# Mutating a minibinder against a plant O-methyltransferase dimerisation domain

The target is a plant O-methyltransferase dimerisation domain-containing protein from Acacia crassicarpa.

Target sequence: MQKNHEYDVSLHALLLAAAQPYPAILNAAIELNLFKIIGEGSPKGMSPSEIASKLPNPHDSTARRLDRLLFLLASHSVLTCSSSNKVDGDGRTERLYALSPAGKYMFPNEVGASYASISTLYNHPAYMKALGNIKQVILDEEEDLFKKVHGMSIFEYMKRDPTL

Starting binder sequence: MTVEEAKEALRDVIMNGDKKKGKALLQDILDGKIDLDAEEVKKDPILRVINLLMVFVEFVVDKKELEEVLNQ

Folding the sequences together gives this model.
């Protein structure tokens, strides 16, 4: 009784502490343009092998690594995942991935809007370096993470670095 | 191991520090012996942790070095 509540609390804390892969995997999928590739594919979905064939210079491990990445996204409802009646090279039932309603927001719509730019910002090396200093901003009188780490405001940094 | 055995192994690691079950779980993840269902992962926090372990094994570590560590 008390143990089940403690276990649930422990799992909550662990998931919070271990959450870094979620934004990183999402951003990698955006950078690889996977949401657009999948959205232009069959309504039944695309296999990791089919998706890999749309990428530049796929390697022997590309489909397997895509499957791991895509499965995490499907487990968070930005993709859907189903099984085909075919088997992959390892003898397992092949997974097929399609866009969920949320996945449509991960590449530009008719007016060029998407959540791709916020994912780019939150995963940008300059932004992540600044976030590594939240403890120090709390302890110091300086309140601006970007100024402390980079010597300028985020707005000035963005003017100089178009990748932001 | 089965998905239910994997959940119990992770529970034993979290609650009791069972290093032997933790190593067995990681070995089976490394060997691709645990097949998760995406809809069940959405509903179950322990399966979400196992999914994150699978990501770690796939992307972060050298599989050969991990296997050497697990066999010590």
């Amino acid at each position: 009784m008390q143990k089940n509540h403690e276990y649930d609390v422990s799992l909550h804390a662990l998931l919070l502490a271990a959450a870094q892969p979620y934004p990183a995997i999402l951003n990698a999928a955006i950078e690889l343009n996977l949401f657009k590739i999948i959205g232009e594919g069959s309504p039944k979905g695309m296999s990791p092998s089919e998706i890999a064939s749309k990428l530049p210079n796929p390697h022997d491990s590309t489909a397997r690594r895509l499957d791991r990445l895509l499965f995490l996204l499907a487990s968070h409802s930005v993709l859907t995942c189903s099984s085909s009646n075919k088997v992959d090279g390892d003898g397992r039932t092949e997974r097929l991935y399609a866009l969920s309603p949320a996945g449509k927001y991960m590449f530009p719509n008719e007016v060029g809007a998407s959540y791709a730019s916020i994912s780019t910002l939150y995963n940008h090396p300059a932004y992540m370096k600044a976030l590594g200093n939240i403890k120090q901003v709390i302890l110091d009188e300086e309140e601006d993470l970007f100024k402390k780490v980079h010597g300028m405001s985020i707005f000035e940094y963005m003017k100089r670095d178009p990748t932001l | 191991m089965t998905v239910e055995e994997a959940k119990e192994a992770l529970r034993d690691v979290i609650m009791n520090g069972d290093k032997k079950k933790g190593k067995a779980l990681l070995q089976d993840i490394l060997d691709g012996k645990i097949d998760l269902d995406a809809e069940e992962v959405k509903k179950d926090p322990i399966l979400r942790v196992i999914n994150l372990l699978m990501v770690f094994v796939e992307f972060v570590v050298d599989k050969k070095e991990l296997e050497e560590v697990l066999n010590q």

All structures and binding effects described here are predicted by computation rather than measured in a laboratory.

## 1. Position 51

Would isoleucine in place of the binder's Asn51 hurt binding to the target? Yes, it is predicted to hurt badly.

Asn51, in the fourth helix, rests against target Phe71 and hydrogen-bonds to target Ser75. The mutant has no reliable bound structure, so its contacts cannot be read. The position may need a polar group, or may tolerate branching near the backbone poorly. The starting design remains the parent sequence, on which the next mutant is built.

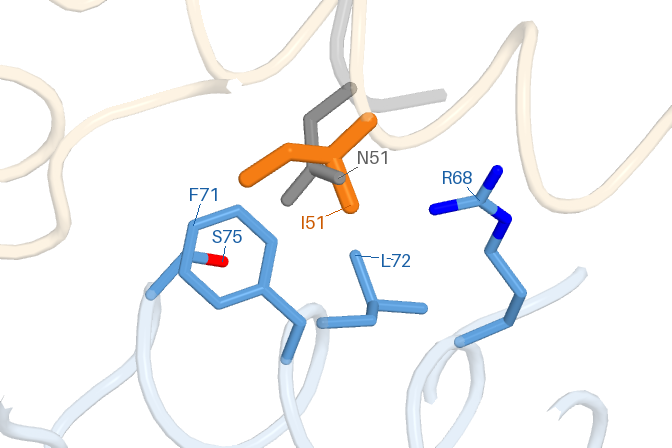
Isoleucine (orange) in place of binder Asn51 (gray), with target Arg68, Phe71, Leu72 and Ser75 in blue. Only one of the repeated predictions is pictured each time, with dashes for its possible hydrogen bonds; some don't hold up in repeat predictions, and the text doesn't count them.

## 2. Position 46

Is serine in place of the binder's Ile46 a gain-of-affinity mutation? Yes, predicted affinity improves greatly.

At this fourth-helix position, both side chains only graze target Tyr7 and Leu11. Elsewhere, binder Phe59 gains contact with target Ile25. The local contacts do not explain so large a change, though shedding a bulky hydrophobic group with little to bury against may help. This mutant becomes the parent sequence.

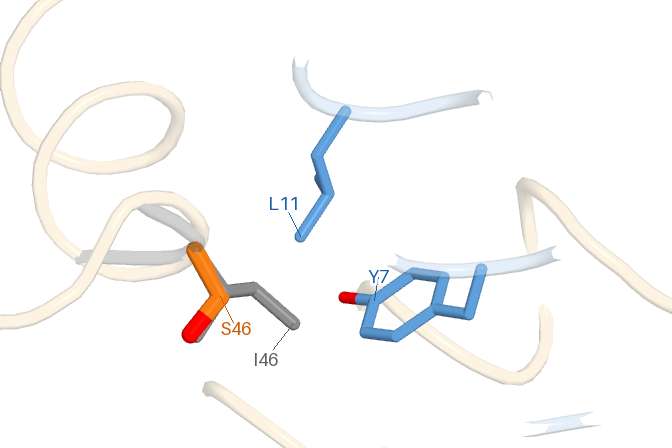
Serine in place of binder Ile46, with target Tyr7 and Leu11.

## 3. Positions 14 and 58

With asparagine in place of Ile14 and tryptophan in place of Glu58, would you call the binder stronger or weaker? Much weaker, the prediction says.

In the parent sequence, first-helix Ile14 lies against target Tyr7, while fourth-helix Glu58 forms salt bridges with target Arg64 and Arg65. The mutant cannot be placed on the target with confidence. Losing a hydrophobic contact, putting a large neutral ring among arginines, or both could be responsible. Neither mutation is kept.

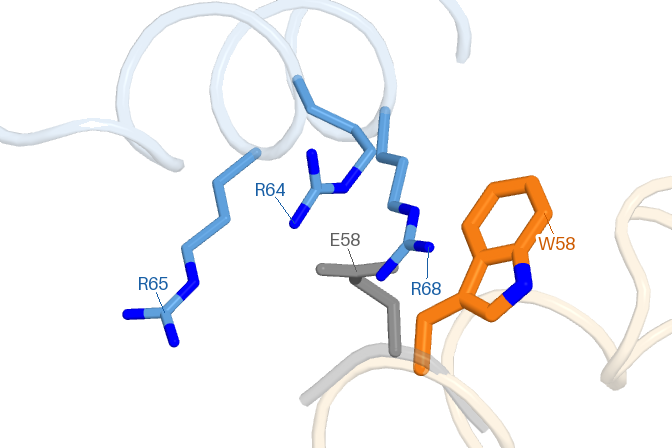
Tryptophan in place of binder Glu58, with target Arg64, Arg65 and Arg68.

## 4. Position 41

What is the net effect of histidine in place of the binder's Val41? A large loss in predicted binding.

Val41, in the third helix, sits against target Phe71 and Ser75. Histidine keeps both contacts, reaches target Ala74 and hydrogen-bonds to the backbone of Ser75. Its neighbours shift, however: binder Ala38 trades target Phe71 and Ala74 for Cys81, and binder Lys42 stops resting on Ser75. The larger polar ring probably disturbs a close fit, and valine stays.

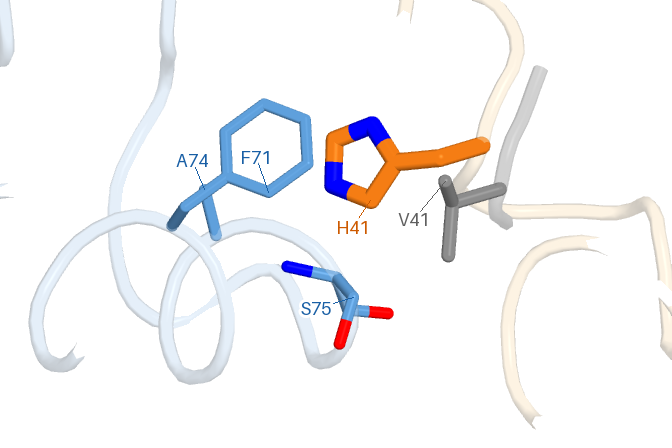
Histidine in place of binder Val41, with target Phe71, Ala74 and Ser75.

## 5. Positions 42 and 46

Would glutamate in place of Lys42, together with threonine in place of Ser46, hurt how this binder sticks? No, no real effect is predicted.

In the third helix, glutamate preserves lysine's contact with target Ser75 and its hydrogen bond to target Ser77, though it loses the packing against Ser77. These partners are neutral, which may explain why reversing the charge is tolerated. Threonine adds a hydrogen bond to target Tyr7. The parent sequence is unchanged.

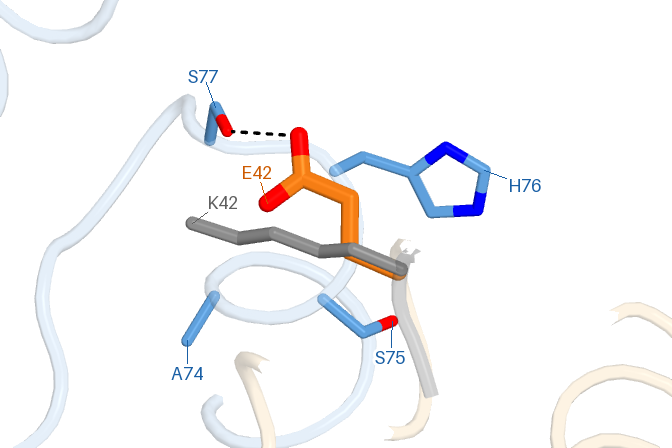
Glutamate in place of binder Lys42, with target Ala74, Ser75, His76 and Ser77.

## 6. Position 38

Does valine in place of the binder's Ala38 raise affinity? Yes, computed affinity improves.

Alanine, in the third helix, touches target Phe71 and Ala74. Valine holds both and also reaches target Cys81, so its extra methyl groups plausibly fill this nonpolar patch better. The gain comes even though binder Lys42 loses its packing against target Ser77 and binder Asn51 its hydrogen bond to target Ser75. Val38 joins Ser46 in the parent sequence.

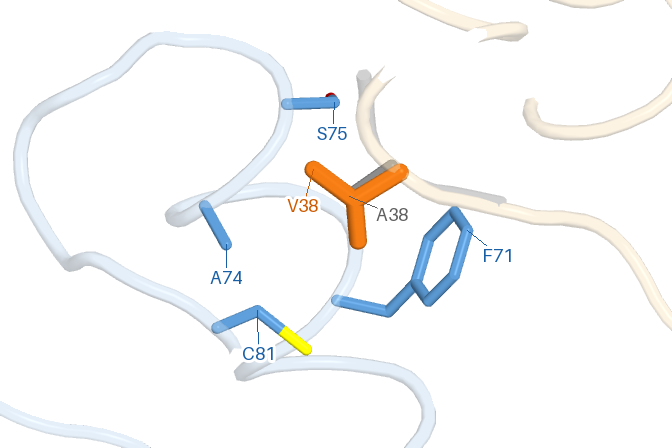
Valine in place of binder Ala38, with target Phe71, Ala74, Ser75 and Cys81.

## 7. Position 32

Does aspartate in place of Gly32 make the binder stronger or weaker? Neither; predicted binding is comparable to before.

This loop residue makes a backbone hydrogen bond to target Arg92. Aspartate retains it and adds salt bridges to target Arg68 and Arg92, but also approaches the negative charge of target Asp90. Binder Val55 meanwhile loses contact with Arg68. The gains and costs may cancel, and glycine stays.

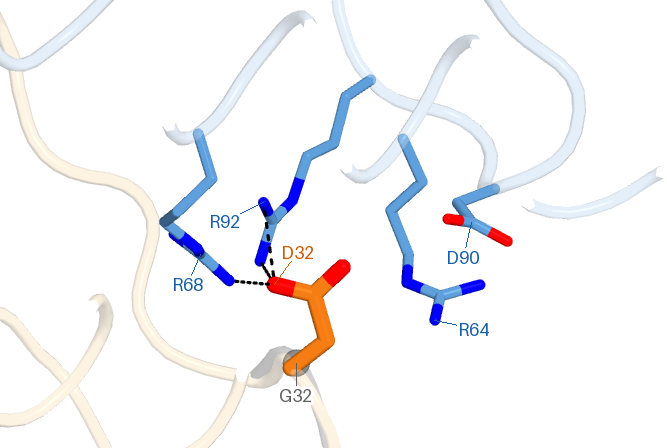
Aspartate in place of binder Gly32, with target Arg64, Arg68, Asp90 and Arg92.

## 8. Position 15

What happens to binding when the parent sequence takes valine in place of Met15? No net effect is predicted.

Methionine extends from the first helix to target Glu6 and Tyr7, whereas the shorter valine only brushes Tyr7. Those methionine contacts therefore seem to contribute little. The mutation is not carried forward.

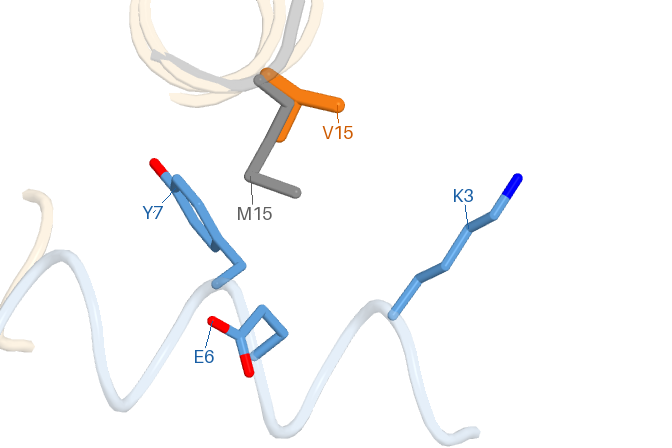
Valine in place of binder Met15, with target Lys3, Glu6 and Tyr7.

## 9. Position 51

Would histidine in place of Asn51 loosen the binder's hold? No, it is expected to make little difference.

In the current parent sequence, Asn51 hydrogen-bonds to target Arg68 and touches target Phe71. Histidine does both and also leans on target Arg68 and Leu72, while binder Arg48 gains hydrogen bonds to target Ser75 and His76. Unlike isoleucine, histidine is polar, which may be why it is tolerated. The extra contacts bring no clear benefit, and the parent sequence stands.

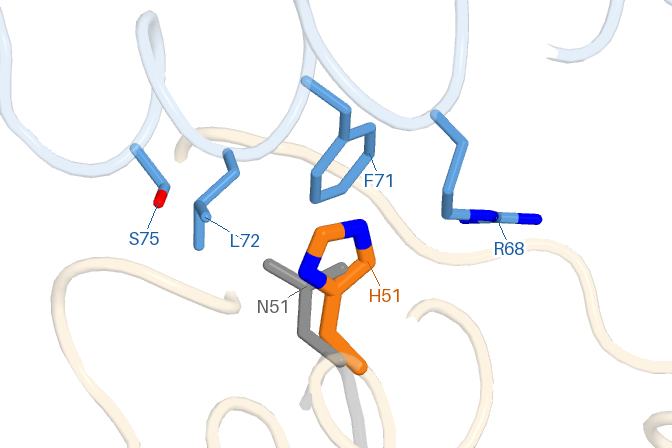
Histidine in place of binder Asn51, with target Arg68, Phe71, Leu72 and Ser75.

## 10. Positions 11 and 58

Does the binder gain affinity from lysine in place of Arg11 and leucine in place of Glu58? No, the pair reduces predicted affinity.

In the first helix, lysine reproduces arginine's hydrogen bond to target Asn4 and its contact with target Tyr7. Leucine still touches target Arg68 but gives up the salt bridges to target Arg64 and Arg65. The missing negative charge is the likelier cause, although neither mutation is tested alone. This mutant is set aside.

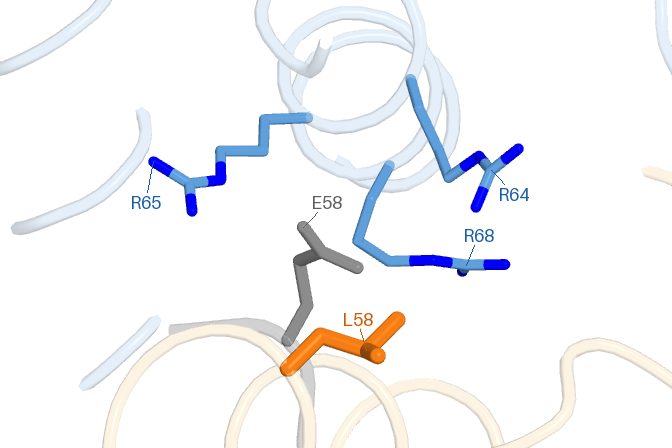
Leucine in place of binder Glu58, with target Arg64, Arg65 and Arg68.

## 11. Position 46

With alanine in place of Ser46, is the binder stronger or weaker? Neither; the two are modelled as comparable.

Alanine, like serine, makes only glancing contact with target Tyr7 and Leu11. The hydroxyl thus appears dispensable, which suggests that the earlier gain here comes from removing isoleucine. Serine stays.

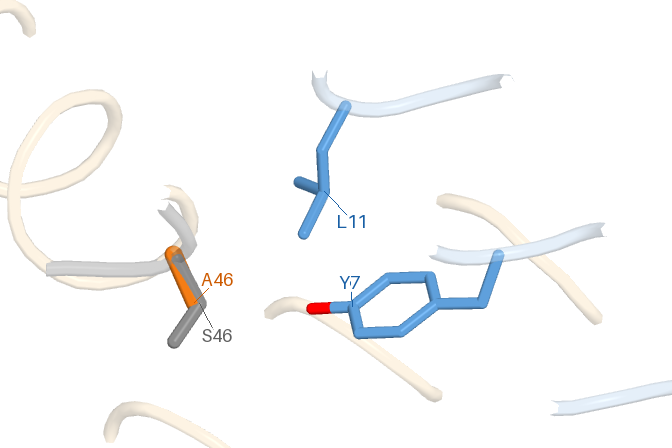
Alanine in place of binder Ser46, with target Tyr7 and Leu11.

## 12. Position 15

What is the net effect of arginine in place of the binder's Met15? Essentially none on predicted binding.

Arginine's long side chain still lies against target Tyr7, but the contact with target Glu6 is lost and no salt bridge replaces it. With methionine, valine and arginine faring alike, this position looks permissive. The parent sequence keeps methionine.

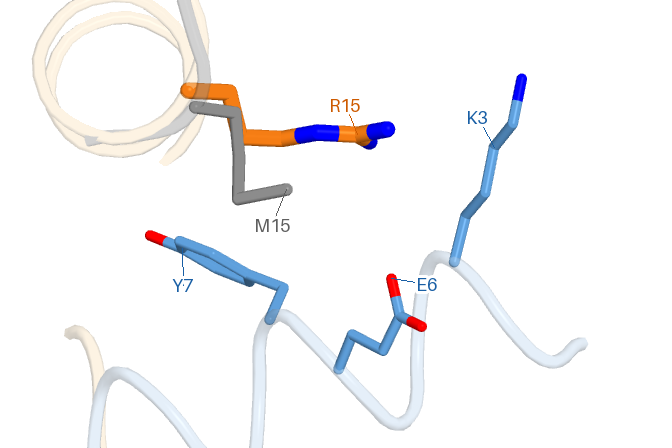
Arginine in place of binder Met15, with target Lys3, Glu6 and Tyr7.

## 13. Positions 36 and 48

Would phenylalanine in place of Leu36 and valine in place of Arg48 hurt how the binder sticks? Yes, they are predicted to hurt.

Leu36, in a loop, touches target Phe71 and makes a backbone hydrogen bond to target Arg95. Phenylalanine keeps only the Phe71 contact. In the fourth helix, valine meets target Leu15 as arginine does. The ring may displace the loop, or arginine's length and polarity may be missed; the pair cannot tell us which. Both mutations are dropped.

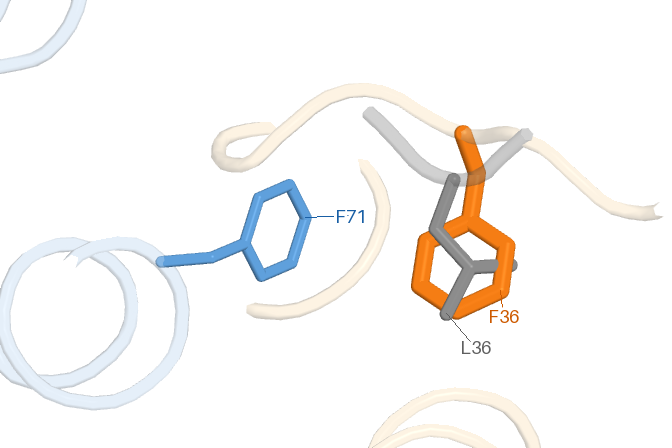
Phenylalanine in place of binder Leu36, with target Phe71.

## 14. Position 10

Is glutamate in place of the binder's Leu10 a gain-of-affinity mutation? No, predicted affinity is about the same.

Leucine, in the first helix, scarcely reaches target Tyr7 and Leu11. Glutamate forms a hydrogen bond to Tyr7, but that bond may do little more than replace one to water. Leucine stays.

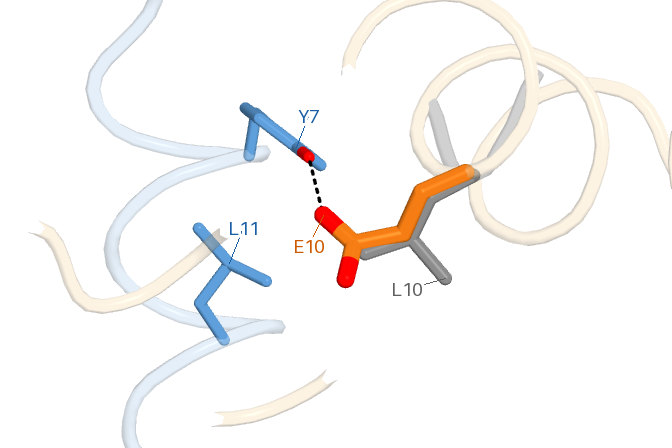
Glutamate in place of binder Leu10, with target Tyr7 and Leu11.

## 15. Position 55

Would you call the binder stronger or weaker with alanine in place of Val55? Neither; computed binding is much as before.

Shortening this fourth-helix side chain nearly removes its contact with target Arg68. Elsewhere, binder Asn51 regains its hydrogen bond to target Ser75, and binder Phe59 meets target Leu69. These adjustments may compensate, or the valine contact may matter little. Valine is retained.

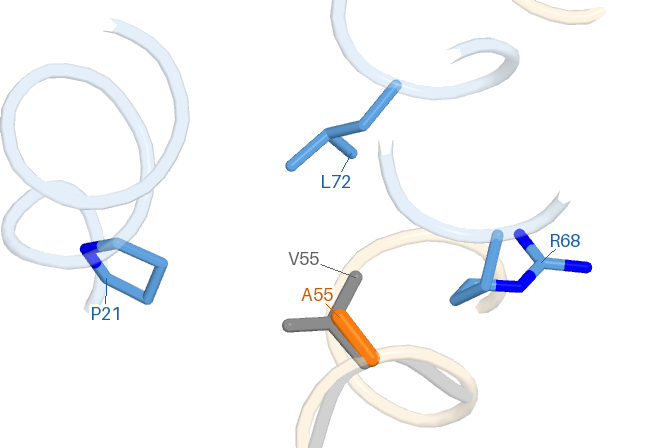
Alanine in place of binder Val55, with target Pro21, Arg68 and Leu72.

## 16. Positions 11 and 51

What is the net effect of giving the parent sequence lysine in place of Arg11 and aspartate in place of Asn51? A net gain in predicted binding.

Lysine again preserves the contacts with target Asn4 and Tyr7. Aspartate, close to asparagine in shape, stays against target Phe71 and turns the hydrogen bond to target Arg68 into a salt bridge. Binder Val38 now also touches target Ser75, and binder Arg48 hydrogen-bonds to the Ser75 backbone and target His76. The new charge pair is a plausible cause, but neither mutation is isolated. Both are kept.

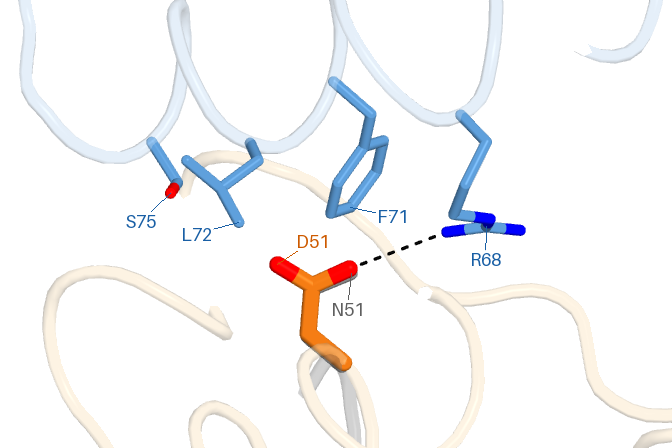
Aspartate in place of binder Asn51, with target Arg68, Phe71, Leu72 and Ser75.

## What the target wants from a binder

The best design overall is mutant 16, which carries Lys11, Val38, Ser46 and Asp51 and is predicted to bind far better than the starting design.

Final binder sequence: MTVEEAKEALKDVIMNGDKKKGKALLQDILDGKIDLDVEEVKKDPSLRVIDLLMVFVEFVVDKKELEEVLNQ

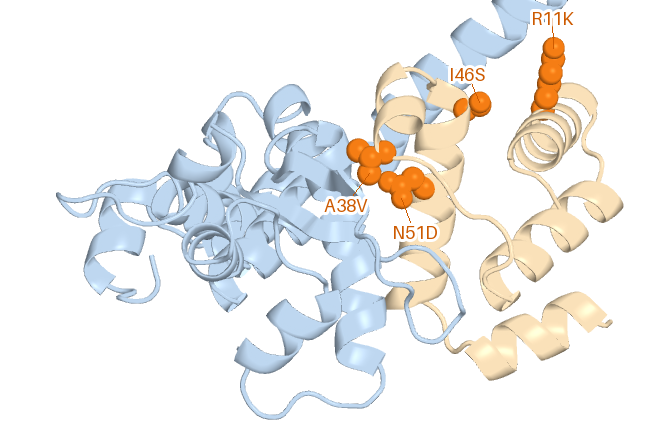
The final complex, with the target in pale blue, the binder in pale orange and the side chains that differ from the start as orange spheres.

The predictions favor acidic side chains facing the target's Arg64, Arg65 and Arg68, supplied by binder Glu58 and Asp51. Both mutants that lose Glu58 fare worse and the one that gains Asp51 fares better, although each carries a second mutation. Position 51 also accepts asparagine or histidine, whereas isoleucine is strongly disfavored.

Around the target's Phe71, Ala74, Ser75 and Cys81, the predictions favor compact aliphatic side chains: valine at binder positions 38 and 41 and, less certainly, leucine at 36. They argue against histidine at 41 and against pairing phenylalanine at 36 with valine at 48, where arginine can reach target Ser75 and His76.

Near the target's Tyr7 and Leu11, they favor a small residue such as serine or alanine over isoleucine at binder position 46. Binder Lys11 and Ile14 cover Tyr7, while positions 10 and 15 tolerate the changes tried. An added hydrogen bond or salt bridge does not by itself ensure better predicted binding, particularly when it disturbs neighbouring packing or brings like charges together.